Scientist: The target is the glucose-specific EIIA component of the phosphotransferase system from Succinivibrionaceae, and the binder is a nanobody.

Target sequence: MGFLDKLLGKKAVEPIQIFAPLNGAILERQEIPDPTFSDEVLGPTLCFKPEGDDQTIYAPCDGVISQIFKTAHAVTITSKDKVEILIHVGINTVDLKGQGFEAYVHDDQEVKAGQPLIRFDSKVIADAGLCGYVPFVILNASDYATCQFVTPQPITTKDVVCTLTAKEE

Starting nanobody: EVQLVESGGGLVQAGGSLRLSCAASGSTDGLELMRWYRQAPGKQRELVASINRSGNTNYVDSVKGRFTISRDNAENTLYLQMNSLKPEDTAVYYCWDMITTDDVSPYWGQGTQVTVSS

Backbone model:
Amino acid sequence: MGFLDKLLGKKAVEPIQIFAPLNGAILERQEIPDPTFSDEVLGPTLCFKPEGDDQTIYAPCDGVISQIFKTAHAVTITSKDKVEILIHVGINTVDLKGQGFEAYVHDDQEVKAGQPLIRFDSKVIADAGLCGYVPFVILNASDYATCQFVTPQPITTKDVVCTLTAKEE
Amino acid sequence: EVQLVESGGGLVQAGGSLRLSCAASGSTDGLELMRWYRQAPGKQRELVASINRSGNTNYVDSVKGRFTISRDNAENTLYLQMNSLKPEDTAVYYCWDMITTDDVSPYWGQGTQVTVSS
């Protein structure tokens, strides 16, 4: 490594931006009533609360659908930057066996940030006595030098909620 | 349902090598993400290495270049090749799998002891 490279510190690293998957709010992660998510067993986790009449999960990035779950309550996405994201609509909502959920996408489908992925029915979830919060997990955050979330706040799908920086080679 | 069984731990001299295995039994069609963790005496459990379904790997800095994670999807088996072992690698090593067949389900193995003598 030459003197100029050391003086500059590192190659310029373009930040990776991940957008909110819904319109509503970010809550404290501990609000999630499931230790699998609230203890970050799967990876760093945000808690989203859907608000308003828009009951849709949107792609948080350009990428490819890795898996749309059969019951459409959850989806995994691999971004163009290889960030792996799990979005899980509600808690224990697999038990609804697809009731109140509709997928707009299929496995291996290319998607763009802001593209609809899942329609969910908040009333169906609530009527079943289930929590409607949406865990949002960066599964491979350890592949990156940094993974930084915004603090709890209101958000729209146009807001960046997570920024990652790549590791130097 | 799913059971994870680790093997390959033991006592080894510093500078030596060990290969850990983790065999998964039961329904394993959705083995999305697999990890090794370790827990040294008096410390919190820490991530060591991970590998996803596509074979992309990651390592904590302290083991990079010395440890290699791999998976055999046909045998539902996760491996950790540990070379150039140091006394600070002494820990119980745990296998961890994320299975996504119906829902997201993390599973832990019971752990295998690795002891590196100076």
């Amino acid at each position: 490594m030459g003197f100029l490279d050391k003086l500059l510190g590192k190659k310029a690293v373009e930040p990776i931006q991940i957008f909110a998957p819904l319109n509503g709010a970010i809550l404290e992660r501990q609000e999630i009533p499931d230790p699998t998510f609230s203890d970050e067993v799967l990876g760093p986790t945000l808690c989203f609360k859907p608000e308003g009449d828009d009951q849709t999960i949107y792609a948080p990035c350009d990428g490819v659908i890795s898996q749309i779950f059969k019951t459409a309550h959850a989806v995994t996405i691999t971004s163009k930057d290889k960030v792996e994201i799990l979005i899980h609509v509600g808690i224990n909502t697999v038990d609804l066996k697809g009731q109140g959920f509709e997928a707009y996408v299929h496995d291996d489908q290319e998607v763009k940030a802001g593209q609809p992925l899942i329609r969910f029915d908040s009333k169906v979830i609530a009527d079943a006595g289930l929590c409607g919060y949406v865990p949002f997990v960066i599964l491979n955050a350890s592949d990156y030098a940094t993974c930084q979330f915004v603090t709890p706040q209101p958000i729209t799908t146009k807001d960046v909620v997570c920024t990652l920086t790549a590791k130097e080679e | 349902e799913v059971q994870l069984v680790e093997s390959g731990g033991g006592l080894v001299q510093a500078g030596g090598s060990l290969r850990l295995s983790c065999a998964a039994s039961g329904s394993t069609d959705g083995l999305e993400l697999m990890r090794w963790y370790r827990q040294a005496p008096g410390k919190q459990r820490e991530l060591v290495a991970s590998i996803n379904r596509s074979g992309n790997t990651n390592y904590v800095d302290s083991v990079k270049g010395r440890f290699t994670i791999s998976r055999d999807n046909a045998e539902n088996t996760l491996y950790l090749q540990m070379n150039s072992l140091k006394p600070e690698d002494t820990a119980v090593y745990y296998c961890w799998d994320m299975i996504t067949t119906d829902d997201v389900s993390p599973y832990w193995g019971q752990g295998t002891q690795v002891t590196v003598s100076s």

With each chain numbered sequentially, rather than by an antibody scheme, where is the site?

Colleague: It spans target strands bearing Gln67, His88 and their neighbours, loops bearing Leu42, Phe69 and Leu139, and adjoining helices. All structures and binding effects here are computed, not measured. Each variant is compared with the incumbent, the best design so far.

Scientist: How should the p.Asn58Ser variant rank against the starting design?

Colleague: Level with it, as predicted, so the incumbent stays. In CDR2, Asn58 hydrogen-bonds to the target's Ser142 and rests against Asp143. Serine hydrogen-bonds to both, apparently a fair exchange. Elsewhere, binder Met98 gains contact with target Thr76, while binder Asp103 loses its packing against His73.

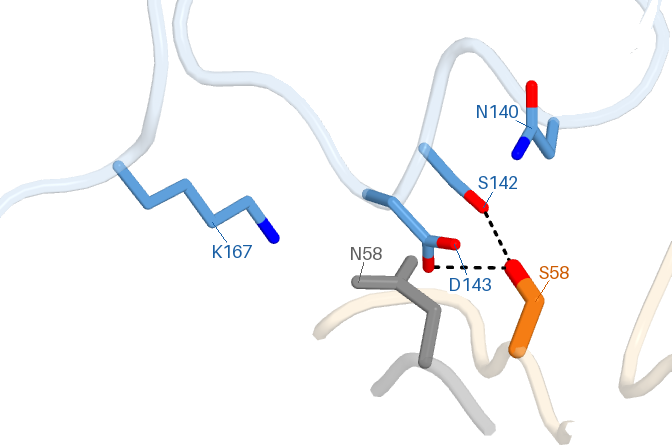
The p.Asn58Ser substitution near target Ser142 and Asp143, with the old side chain gray, the new one orange and target residues blue. These views use one predicted model apiece and draw its polar contacts as dashes; a bond that most other predictions lack is treated as absent in the text.

Scientist: What happens to binding if we go with p.Ser50Tyr?

Colleague: It is predicted to get much weaker. Ser50, in CDR2, has no steady target contact, and the tyrosine variant cannot be placed reliably on the target. The ring may be too bulky, but the contacts don't establish that.

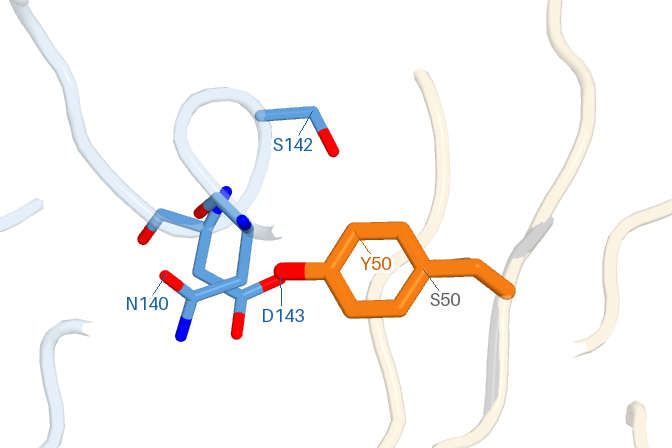
The p.Ser50Tyr variant laid onto the incumbent's pose, with target Asn140, Ser142 and Asp143.

Scientist: What does p.Arg35Leu do?

Colleague: It sharply weakens predicted binding. Arg35, in CDR1, hydrogen-bonds to the target backbone at Leu42 and Leu139. Leucine's side chain cannot donate hydrogen bonds, which may be why no dependable pose emerges.

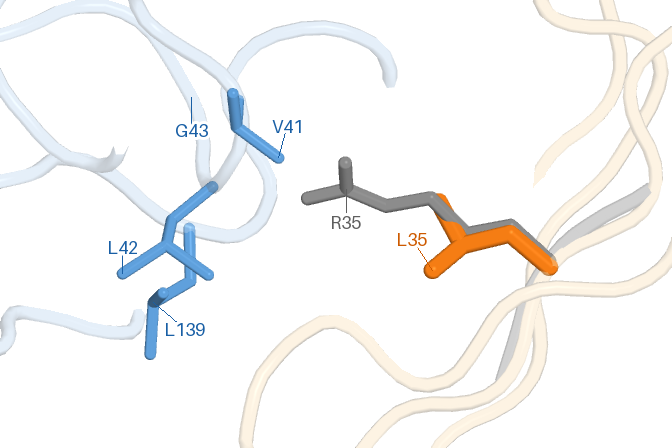
The p.Arg35Leu variant laid onto the incumbent's pose, with target Val41, Leu42 and Leu139.

Scientist: Is p.Arg35Ser an upgrade or a downgrade?

Colleague: A large predicted downgrade, again with an uncertain pose. Serine can hydrogen-bond, but is probably too short to reach the backbone that arginine engages.

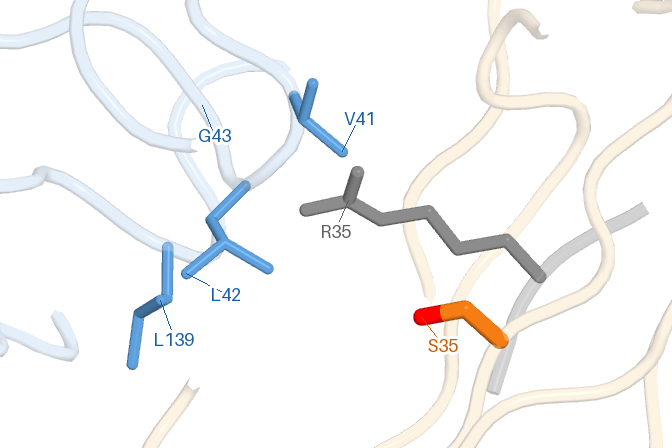
The p.Arg35Ser substitution, with target Val41, Leu42 and Leu139.

Scientist: Where should p.Leu33Thr rank?

Colleague: Far below the incumbent in the predictions. Leu33, in CDR1, only grazes the target's Leu139, yet with threonine the binder finds no convincing placement. So small a contact hardly explains this; leucine may help shape the binder's own loops.

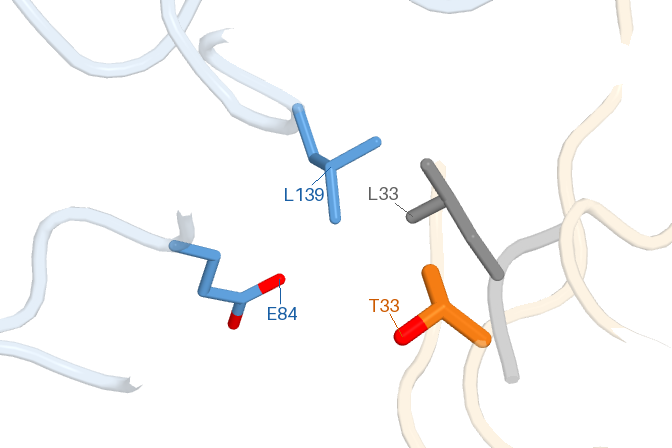
The p.Leu33Thr substitution, with target Glu84 and Leu139.

Scientist: And if we go with p.Arg35Val?

Colleague: Predicted binding gets much weaker, and the pose is unresolved. Valine is short and nonpolar. Together with leucine and serine, it suggests that reaching the target backbone takes both arginine's length and its hydrogen-bond donors.

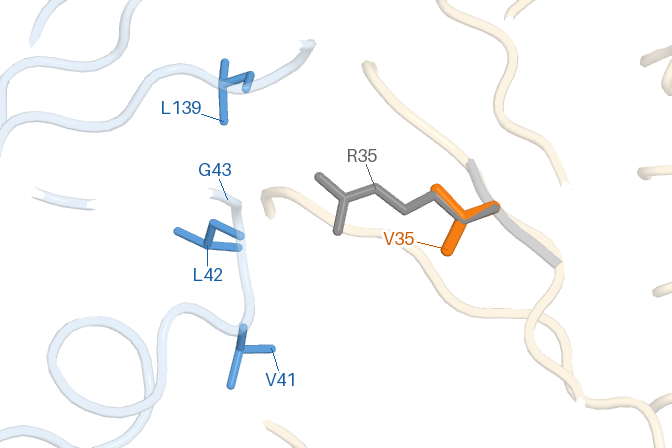
The p.Arg35Val variant laid onto the incumbent's pose, with target Val41, Leu42 and Leu139.

Scientist: What does p.Asn56Asp do to binding?

Colleague: It weakens modelled binding. Neither residue at this CDR2 position contacts the target steadily. Binder Asn58 gains contact with target Asn140, while Met98 loses Leu139. The new negative charge may be unwelcome near the target's Glu84, though that is an inference.

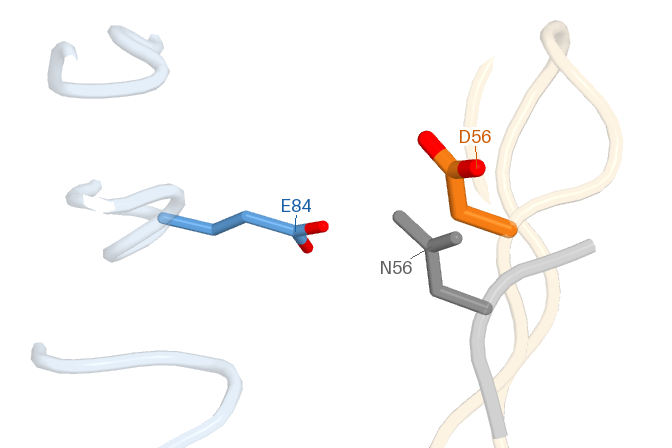
The p.Asn56Asp substitution, with target Glu84.

Scientist: Is p.Met34Gln an upgrade or a downgrade?

Colleague: A large predicted upgrade, and it becomes the incumbent. Neither methionine nor the more polar glutamine at this CDR1 position makes steady target contact, so the contacts leave the gain unexplained. This position usually faces into a nanobody's core, so an indirect effect on the neighbouring Leu33 and Arg35 is conceivable.

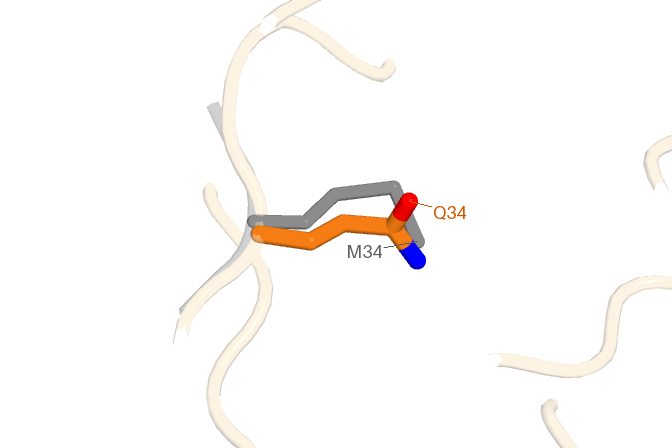
The p.Met34Gln substitution, with no target residue close enough to be drawn.

Scientist: With Gln34 in place, how should p.Glu32Tyr rank?

Colleague: Above the incumbent, by prediction, so it is carried forward too. Glu32, in CDR1, merely brushes the target's Gln67. Tyrosine lies against Thr76 and hydrogen-bonds to it, a pairing suited to a ring with a hydroxyl. Binder Arg53 also gains hydrogen bonds to Gln67 and the Ser66 backbone, so the benefit may be partly indirect.

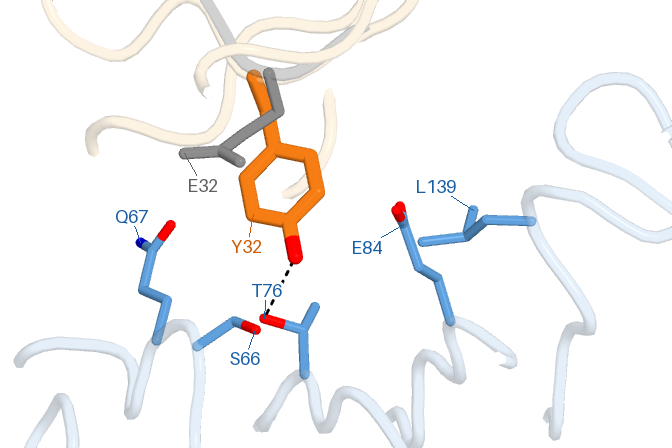
The p.Glu32Tyr substitution, with target Ser66, Gln67 and Thr76.

Scientist: What happens if we go with p.Val104Phe?

Colleague: Binding is expected to get much weaker. Val104, in CDR3, nestles against the target's hydrophobic Leu42, Phe69 and Leu86. Phenylalanine keeps Leu86 but trades the others for Ala74, Thr76 and His88. Binder Thr100 loses its backbone hydrogen bond to Gln67, and Trp96 loses contact with Val41. The larger ring seems to push the loop out of position.

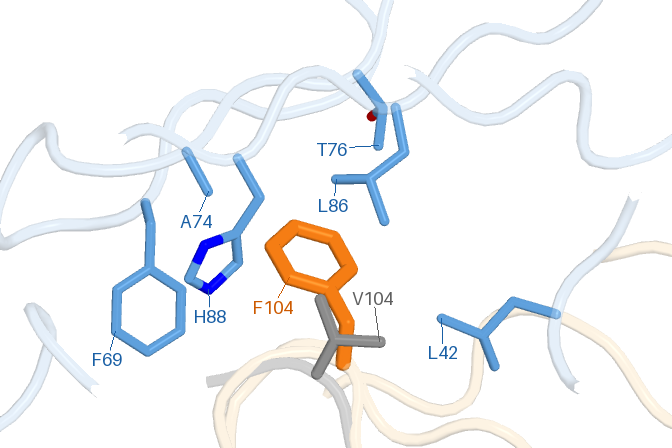
The p.Val104Phe substitution, with target Leu42, Phe69, Leu86 and His88.

Scientist: What does p.Asn58Ala do?

Colleague: Nothing notable; predicted binding holds steady and the incumbent stays. Asn58 now hydrogen-bonds to both Ser142 and Asp143 of the target, whereas alanine just skims Asp143. A close approach between like charges, binder Lys64 and target Lys167, also disappears. Either the hydrogen bonds add little or that relief offsets their loss.

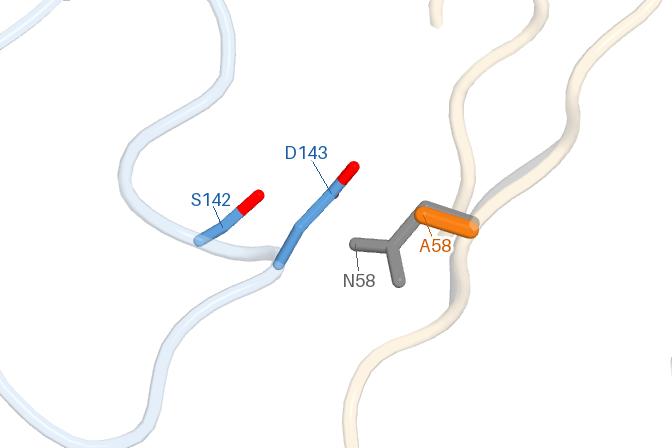
The p.Asn58Ala substitution, with target Ser142 and Asp143.

Scientist: Is p.Arg53Val an upgrade or a downgrade?

Colleague: A predicted downgrade. Valine at this CDR2 position has no lasting target contact, giving up arginine's hydrogen bonds to Gln67 and the Ser66 backbone. That supports the idea that these bonds contribute to the gain seen with Tyr32.

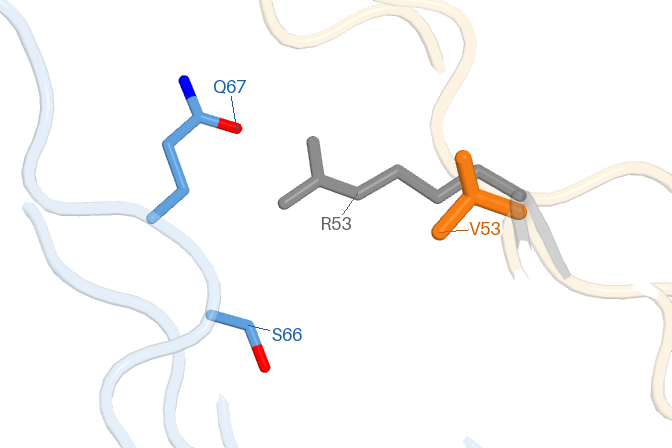
The p.Arg53Val substitution, with target Ser66 and Gln67.

Scientist: How should p.Asp103Val rank?

Colleague: Far below the incumbent in predicted binding. Asp103, in CDR3, hydrogen-bonds to the target's His73 and His88 and fits against both, as well as Val94. Valine retains only Val94. Elsewhere, binder Tyr32 gains Leu139 and Trp96 loses Val41. The likely cause is that the histidines lose their carboxylate partner.

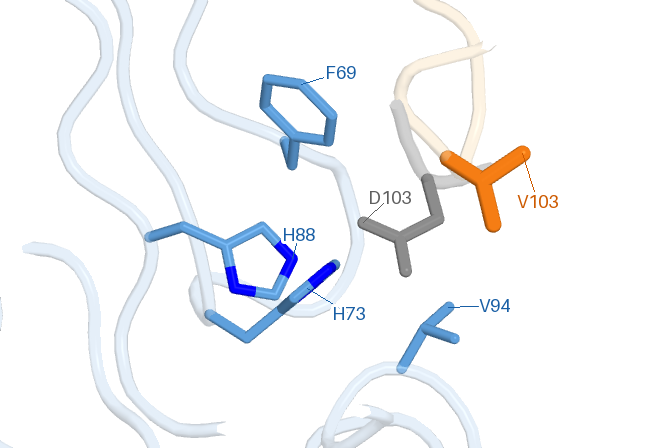
The p.Asp103Val substitution, with target His73, His88 and Val94.

Scientist: What happens if we go with p.Asn58Ser, now alongside Tyr32 and Gln34?

Colleague: Nothing really; predicted binding is roughly unchanged, so Asn58 stays. Serine keeps the hydrogen bond to target Asp143 but loses the one to Ser142, and binder Lys64 is no longer close to Lys167. Position 58 appears tolerant of small side chains.

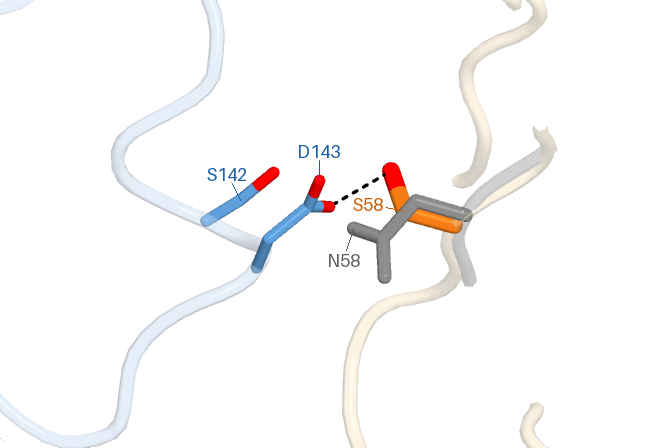
The p.Asn58Ser substitution, with target Ser142 and Asp143.

Scientist: What does p.Pro106His do?

Colleague: Modelled binding holds steady, and proline is kept. Pro106, in CDR3, sits against the target's Thr36, Val41 and Leu42. Histidine keeps Thr36 and Val41 and adds a hydrogen bond to Thr36, but both it and binder Met98 lose Leu42. The Lys64 approach to Lys167 also goes. The polar gains and hydrophobic losses may cancel.

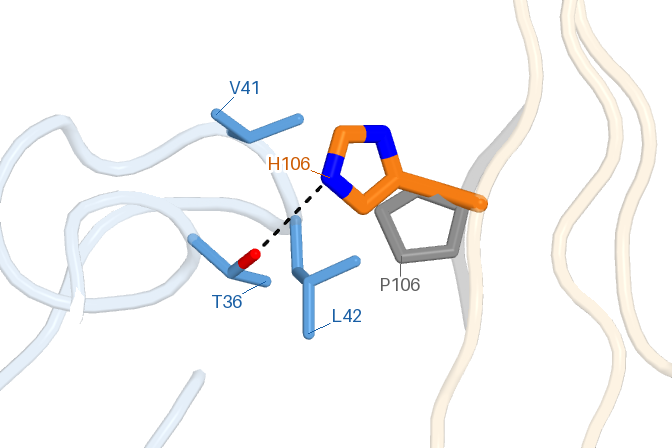
The p.Pro106His substitution, with target Thr36, Val41 and Leu42.

Scientist: Is p.Asp103Phe an upgrade or a downgrade?

Colleague: A large downgrade in the predictions. Phenylalanine touches the target's Val94 but loses aspartate's contacts with His73 and His88. An aromatic ring apparently cannot stand in for those hydrogen bonds.

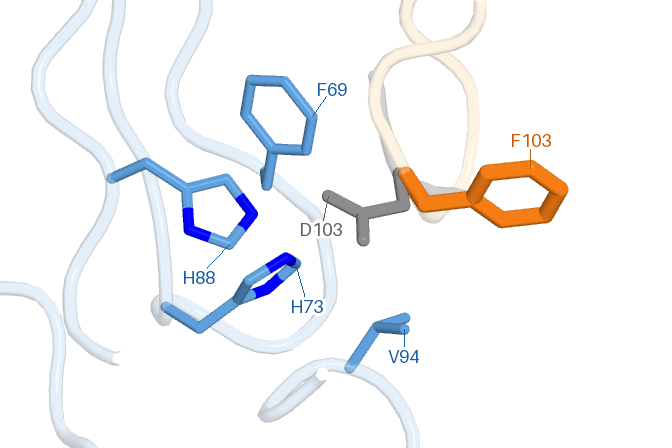
The p.Asp103Phe substitution, with target His73, His88 and Val94.

Scientist: Where should p.Asp103Leu rank?

Colleague: It is predicted to fall far below the incumbent. Leucine resembles aspartate in shape, yet it too keeps only target Val94. With valine and phenylalanine faring similarly, the missing polar chemistry is a likelier explanation than size.

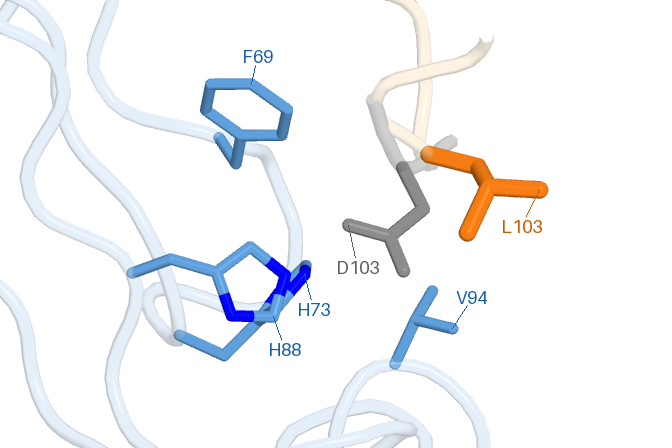
The p.Asp103Leu substitution, with target His73, His88 and Val94.

Scientist: And what happens with p.Thr101Tyr?

Colleague: Predicted binding is roughly unchanged, and the incumbent stands. Neither residue at this CDR3 position engages the target steadily, so the ring probably has nothing to grip. Binder Lys64 moves clear of Lys167 and Trp96 loses Val41, with no net effect.

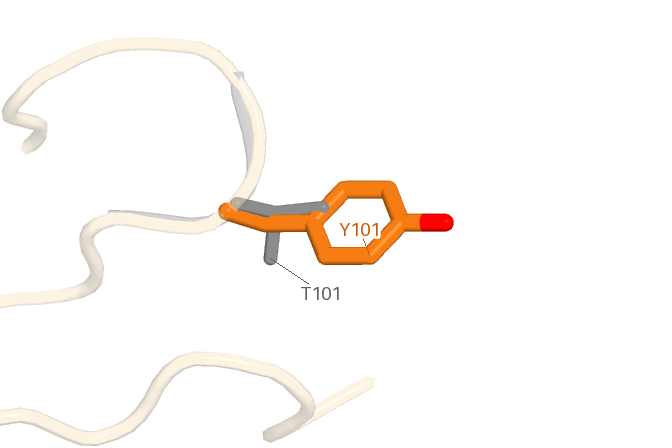
The p.Thr101Tyr substitution, with no target residue close enough to be drawn.

Scientist: Which design is best overall?

Colleague: The p.Glu32Tyr/p.Met34Gln variant, which is predicted to bind far better than the start and has a confidently modelled interface.

Final nanobody: EVQLVESGGGLVQAGGSLRLSCAASGSTDGLYLQRWYRQAPGKQRELVASINRSGNTNYVDSVKGRFTISRDNAENTLYLQMNSLKPEDTAVYYCWDMITTDDVSPYWGQGTQVTVSS

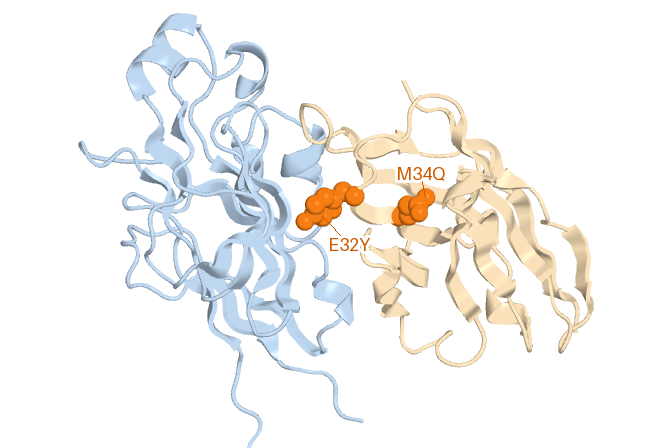
The final complex, with the target pale blue, the binder pale orange and the side chains that differ from the start as orange spheres.

Scientist: So what does this target want from a binder?

Colleague: The predictions favor precise polar contacts around a hydrophobic patch. On the binder, that means a long hydrogen-bond donor, Arg35, reaching the target backbone at Val41, Leu42 and Leu139, and a carboxylate, Asp103, meeting His73 and His88. Compact Val104 suits Leu42, Phe69 and Leu86, while Trp96, Met98 and Pro106 also cover Leu42. Tyr32 supplies a ring and hydroxyl for Thr76, and Arg53 supplies donors for Ser66 and Gln67. Binder Thr100, Asn52 and Asp61 pair with target Gln67, Glu84 and Lys167 respectively, though no variant tests them.

The predictions also favor Gln34, Leu33 and Ser50, for reasons the contacts don't reveal. Binder positions 58, 101 and 106 tolerate the substitutions tried. They argue against shortening either arginine, placing a hydrophobic residue at 103, adding a bulky ring at 50 or 104, or putting aspartate at 56.